Q: The target is a bacterial DNA repair ATPase, or possibly one domain of it.

Target sequence: MRLMAMALLACALTACSSAYYSTMEKFGFEKRDILVDRVDAARESQTEAQEQFRSALERLDELLDFDGGELEARYNALNEDYQDSKAAAQDVRDRIAAIDDVAQDLFDEWNDELGEYSNDNLRRDSERRLRETERRYASMLQTMQRAADTMQPVLDRLQDNVLYLKHNLNAAAVDAIRGEYQQLRADVDALMANMEKAISDSQQFIDQIRRAQ

Starting minibinder: SERAREIALFRLAYEMDKLAEKMDRALKQMAMWEKKGGKYMDKYYKNTRLYYAYERAYIINETLYRATAA

This is the structural model for those sequences.
Amino acid sequence: MRLMAMALLACALTACSSAYYSTMEKFGFEKRDILVDRVDAARESQTEAQEQFRSALERLDELLDFDGGELEARYNALNEDYQDSKAAAQDVRDRIAAIDDVAQDLFDEWNDELGEYSNDNLRRDSERRLRETERRYASMLQTMQRAADTMQPVLDRLQDNVLYLKHNLNAAAVDAIRGEYQQLRADVDALMANMEKAISDSQQFIDQIRRAQ
Amino acid sequence: SERAREIALFRLAYEMDKLAEKMDRALKQMAMWEKKGGKYMDKYYKNTRLYYAYERAYIINETLYRATAA
């Protein structure tokens, strides 16, 4: 019974955003609550992605440090972590996309409701809060998007190494890719910094929305 | 009233579904980090703690759901 109700609710999520939000509102869920949940999910996905990208870099470092044994096992570990990193990156992108849909609908609704006030002081205060929330949202979304955009160069470099080693799994191929390690590490470090800022900004946005309630 | 009861049941079901998803993600993370072992066991234990925190919250919501539905 509960699982069937949840399955029907999940199916409704894919039908139409407006119908979904109207249904949720009938049960007391405001767009603000949904926004907070989606930002939190995106923050979690970025934390998980950080851990995957660090693991993938460490696997490459271990592969480059091989001493003649277990190269195939080290390659398999690297390839697995590359695949996990690719999946985590896709999850981050999907979670970010889901945020903006509800955020735009929330801001449109809030803005339209400004015209329904009879108390001009309350209307002006609400408009000020709306514009502040919009600015903070835009800033947070920008840091999330910047982090997401910096994932692709890292994935491309990891893919190149995995593909090259797939067809040339030997000491010469390892030596050939060793020269690129320092640039990859630099790209991963920049990605980690961008993701950390996105995680922090996401948490600050959630906290501000919850405090305003 | 019957309307308030319907709203409460829907909210509890929504929270339970969200918590179940979080539990599933934690389990997948646990399996992945355990497979890697060694220094990655810190990440395994982190996800274990998350899993049980979500499970406790799920059980609370389930208990309230059954009480409200009765």

A: All structures and binding changes here are computational predictions, and none is an experimental observation.

Q: With the starting design as the parent, what does Met32Glu do?

A: It brings a large predicted loss. Met32, in the binder's first helix, rests against the target's Asp84, whereas the glutamate candidate has no reliable binding pose. A negative charge near the target's Asp84 and Glu80 is probably repelled.

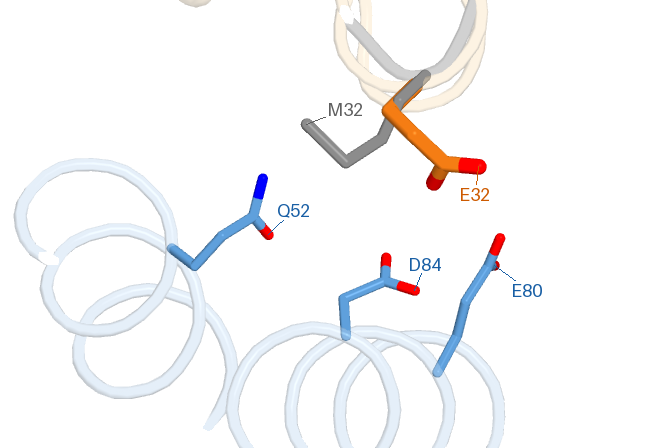
Met32Glu overlaid on the parent's pose near Gln52, Glu80 and Asp84, with the old side chain gray, the new one orange and target residues blue. In every panel, a dashed line is a polar contact in that particular model; the text follows the consensus of the predictions, so the two can differ.

Q: How does Tyr14Gln fare?

A: It ranks far worse. Tyr14, in the first helix, lies against the target's Met24 and Phe29 and hydrogen-bonds to Asp37. With glutamine, the complex cannot be modelled with confidence. Glutamine can form hydrogen bonds, but presumably cannot replace the ring's broad nonpolar surface.

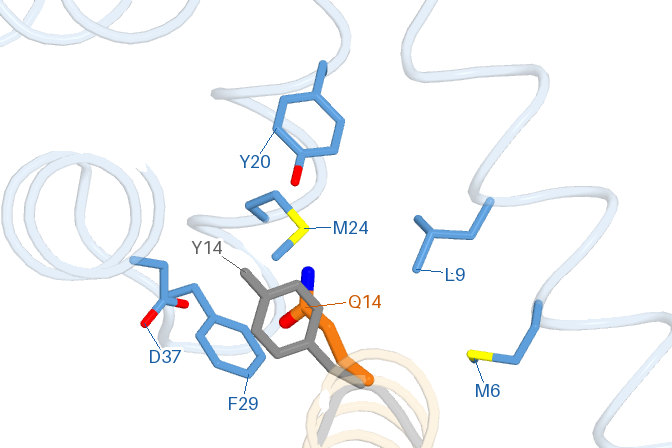
Tyr14Gln overlaid on the parent's pose, with target Met24, Phe29 and Asp37.

Q: What about Glu21Asp?

A: The ranking is essentially unchanged, so the parent stays. Either acid at this first-helix position forms a salt bridge with the target's Arg95, suggesting that the shorter reach is enough.

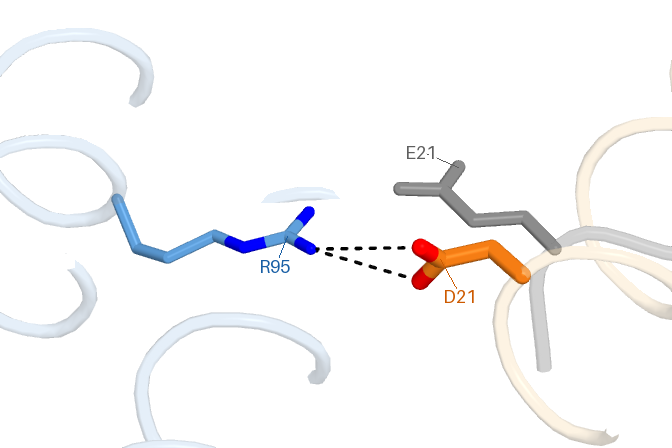
Glu21Asp beside target Arg95.

Q: And Tyr14Met?

A: This is a poorer predicted binder, with an uncertain pose. Methionine is hydrophobic enough to suit the target's Met24 and Phe29, but has no ring and no hydroxyl for Asp37. Taken with the glutamine result, this suggests that the site wants tyrosine's combination of packing and hydrogen bonding.

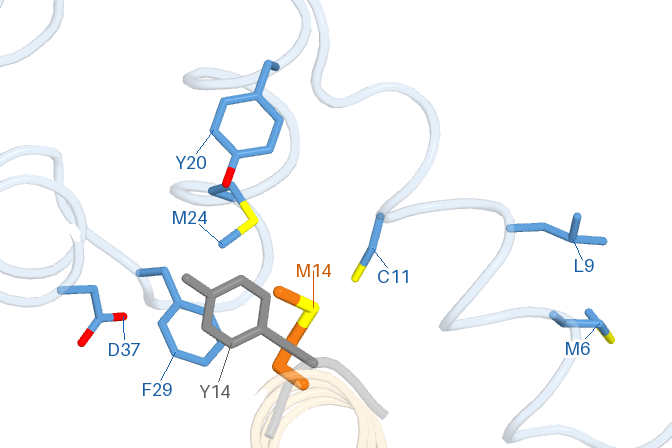
Tyr14Met overlaid on the parent's pose, with target Met24, Phe29 and Asp37.

Q: What happens with Glu62Asp?

A: It is computed to be neutral and is not kept. Glu62, in the second helix, has no lasting contact with the target, while aspartate pairs with its Arg2. The binder's Lys36 and Tyr40 also gain packing against the target's Arg59 and Glu58, respectively, yet these additions bring no clear benefit.

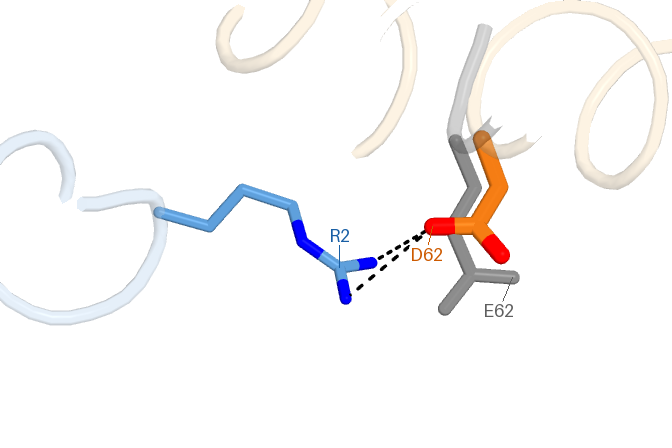
Glu62Asp beside target Arg2.

Q: How does Met32Lys compare with the parent?

A: It is a better predicted binder and becomes the new parent. Lysine trades methionine's contact with the target's Asp84 for a hydrogen bond to Gln52, and the binder's Arg25 gains a salt bridge to Glu44. A positive charge plausibly suits this acidic surface, which also fits the predicted loss with glutamate.

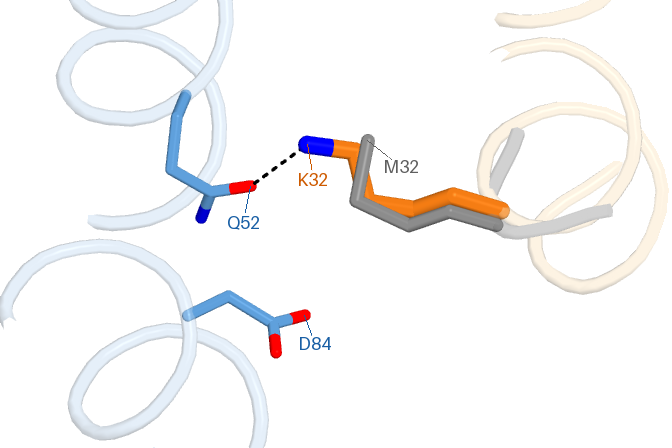
Met32Lys with target Gln52 and Asp84.

Q: What does Glu62Asp do in this parent?

A: It ranks about level and is left out. This time neither acid makes a persistent contact with the target.

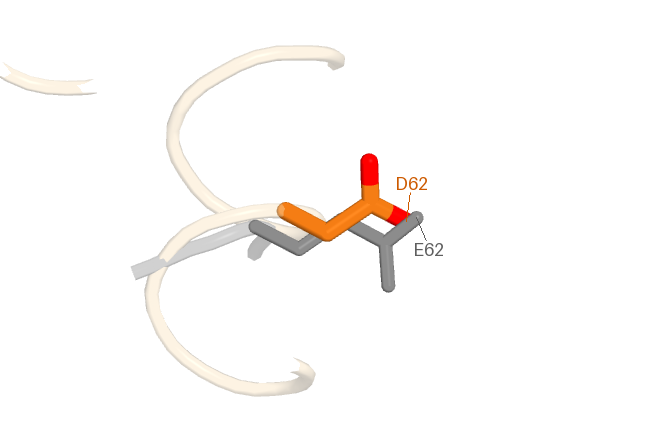
Glu62Asp, with no target residue near enough to show.

Q: What is the effect of Arg25Met?

A: The substitution is computed to be highly unfavorable. Arg25, in the first helix, forms salt bridges with the target's Glu44, Glu48 and Asp91, despite the like charge of Arg95 nearby. Methionine leaves no dependable pose, probably because it offers that acidic cluster no countercharge.

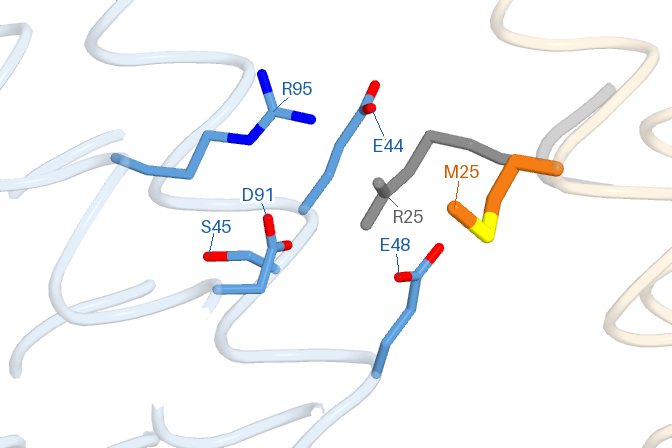
Arg25Met among target Glu44, Glu48, Asp91 and Arg95.

Q: How does Asn47Tyr do?

A: It gives a predicted gain and is carried forward with Lys32. Asn47, in the second helix, has no regular target partner. Tyrosine both lies against the target's Glu51 and hydrogen-bonds to it, so its longer reach seems to put an idle position to use. The binder's Arg25 also gains packing against Arg95.

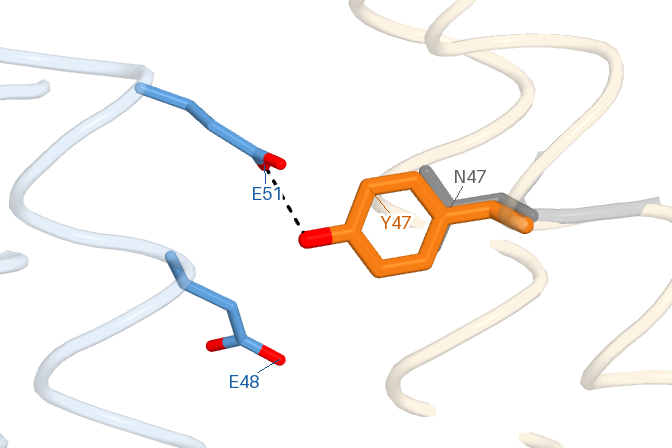
Asn47Tyr with target Glu48 and Glu51.

Q: What about Asp17Asn?

A: Predicted binding hardly moves, and the parent stands. Neither residue at this first-helix position holds a target contact in this background. The binder's Lys18 stops packing against the target's Asp37, at no evident cost.

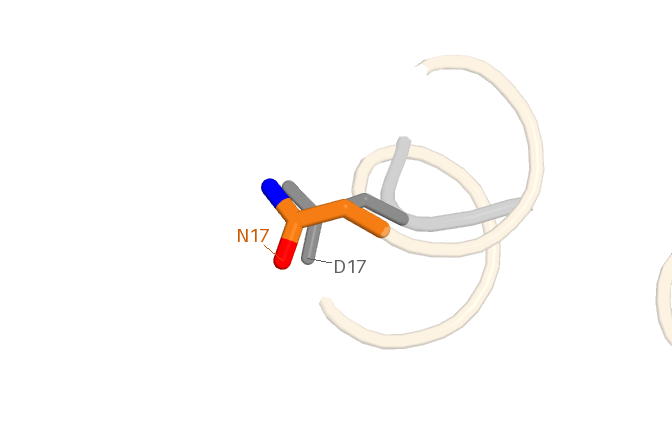
Asp17Asn, with no target residue close enough to draw.

Q: And Arg25Trp?

A: It is far inferior by the score. Tryptophan lies against the target's Glu44 and Glu48 but cannot keep arginine's salt bridges to Glu48 and Asp91. The binder's Glu21 also loses its pairing with Arg95, and Lys36 its hydrogen bond to Ser55. New contacts from the binder's Lys32 and Trp33 do not compensate. As with methionine, the missing positive charge is the likely cause.

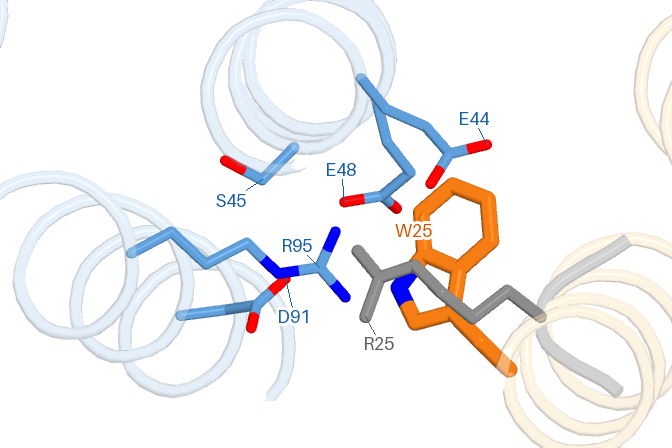
Arg25Trp among target Glu44, Glu48, Asp91 and Arg95.

Q: Where does Tyr40Asn rank?

A: About even with the parent, which stays. Tyr40, in the second helix, packs against and hydrogen-bonds to the target's Glu58, while asparagine only grazes Arg59. The binder's Lys36 gives up Ser55 but gains a salt bridge to Asp84, and Trp33 meets Gln52. These rearrangements may offset the lost contacts.

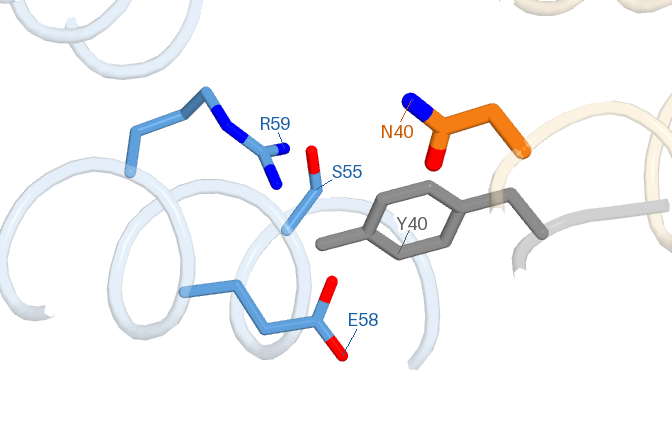
Tyr40Asn with target Ser55, Glu58 and Arg59.

Q: What comes of Arg11Leu?

A: The predicted loss is large. Arg11, in the first helix, hydrogen-bonds to the backbone of Gly28 in a target loop and leans on Phe29. Leucine touches Phe29 and Tyr20, but its side chain cannot donate that bond. The binder shifts, and its Arg25 and Tyr40 lose their packing against Arg95 and Glu58. The backbone bond may therefore help align the whole interface.

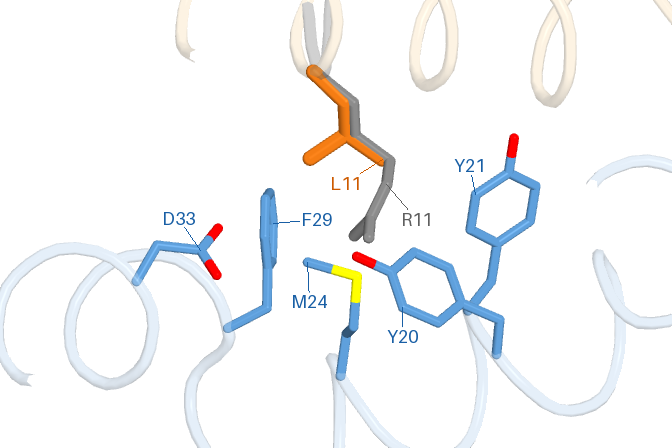
Arg11Leu with target Tyr20, Met24 and Phe29, the old binder overlaid on the new pose.

Q: What does Glu62Asp do with Tyr47 present?

A: Again there is no appreciable predicted change, and it is not adopted. Aspartate forms a salt bridge with the target's Arg2 that glutamate lacks, but this pairing appears to add little.

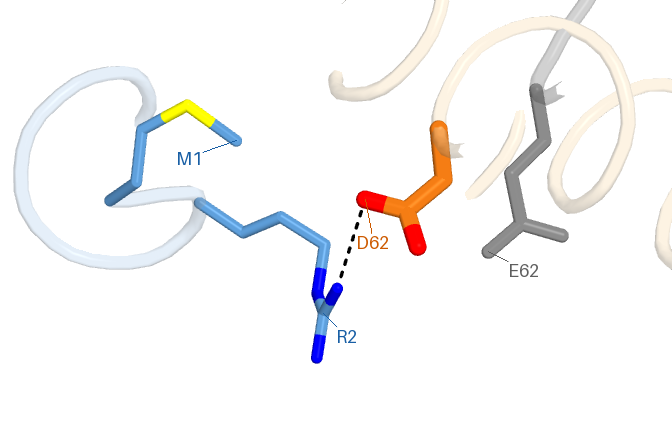
Glu62Asp near target Met1 and Arg2.

Q: How about Leu64Lys?

A: It ranks much like the parent, so leucine remains. Neither side chain at this second-helix position engages the target consistently, which probably explains why the added charge is tolerated.

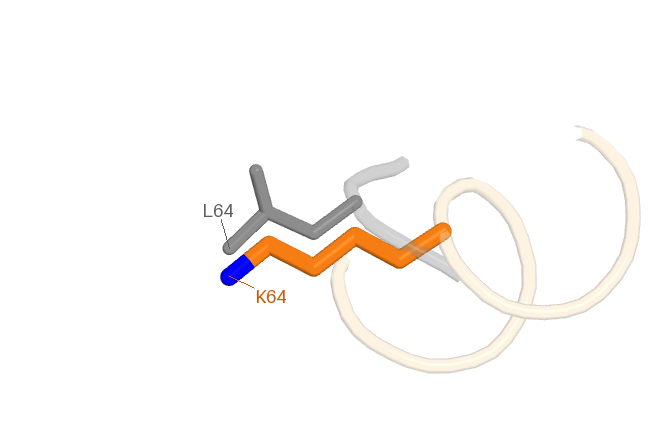
Leu64Lys, with no target residue within drawing distance.

Q: And Tyr54Leu?

A: It is neither superior nor inferior by the score, and the parent is retained. Tyr54, in the second helix, only brushes the target's Glu44, and leucine has no stable contact, so there seems little to lose.

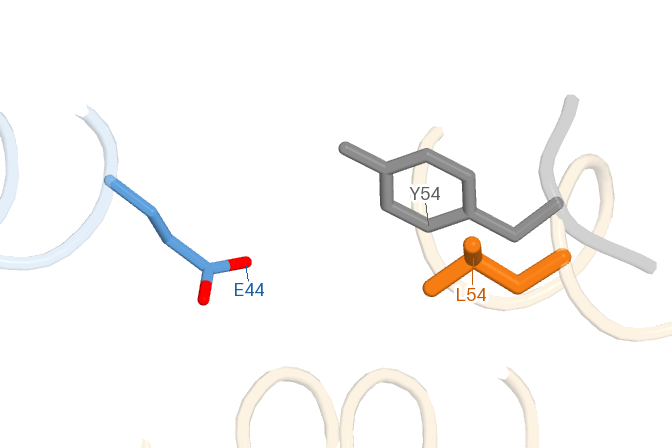
Tyr54Leu near target Glu44.

Q: What does Lys39Asn do?

A: The computed effect is negligible, so lysine stays. Asparagine gives up this second-helix position's salt bridge to the target's Glu58, while the binder's Tyr40 gains packing against Ser55 and a hydrogen bond to Arg59. Either the bridge is dispensable or its neighbor makes up for it.

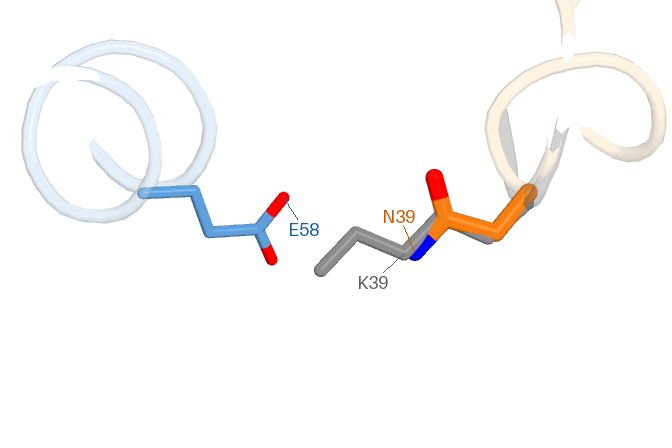
Lys39Asn near target Glu58.

Q: How does Lys43Arg fare?

A: It is a comparable predicted binder and is not kept. Both long, basic side chains reach from the second helix to lie against the target's Glu51. Arginine adds a hydrogen bond to that residue's backbone, with no clear return.

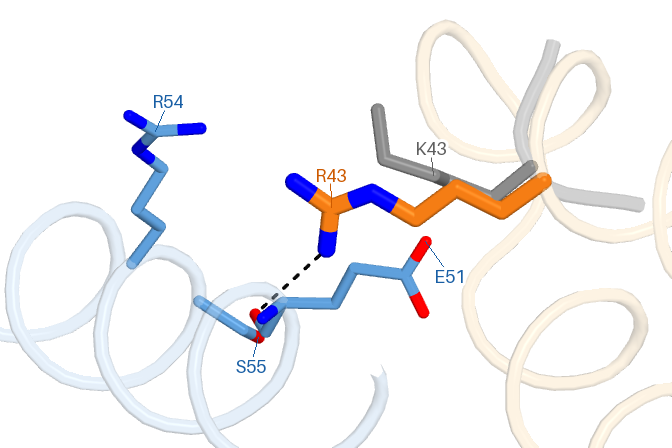
Lys43Arg with target Glu51, Arg54 and Ser55.

Q: Which design is best overall?

A: The Met32Lys/Asn47Tyr design ranks far better than the start, and its interface is predicted with confidence.

Final sequence: SERAREIALFRLAYEMDKLAEKMDRALKQMAKWEKKGGKYMDKYYKYTRLYYAYERAYIINETLYRATAA

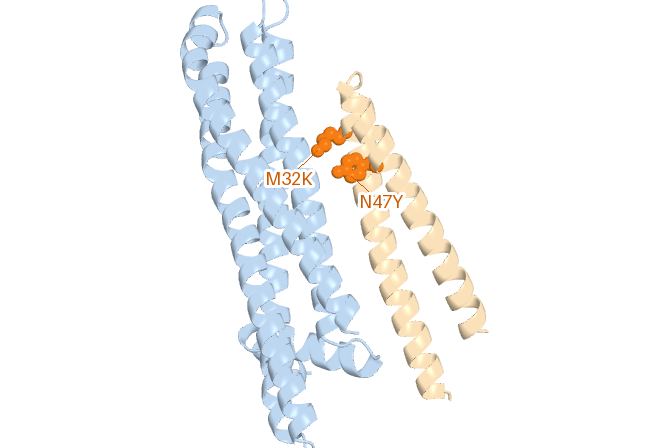
The final complex, with the target pale blue, the binder pale orange and the substituted side chains as orange spheres.

Q: What does this target want from a binder?

A: The predictions favor a first helix that covers a small hydrophobic patch and lays positive charges along an acidic surface. At the patch, they favor binder Tyr14, with a ring for the target's Met24 and Phe29 and a hydroxyl for Asp37, and binder Arg11, which bonds to the Gly28 backbone. The binder's Ile7 and Phe10 also cover this patch, though their contributions are untested.

On the acidic surface, they favor binder Arg25 facing Glu48 and Asp91, Lys32 reaching Gln52, and Tyr47 from the second helix against Glu51. Binder positions 17, 21, 39, 40, 43, 54, 62 and 64 tolerate the substitutions tried, so an extra contact alone is no guarantee of a predicted gain.

The predictions argue against an acid at binder position 32, against hydrophobic replacements for Arg11 or Arg25, and against giving up the tyrosine at position 14.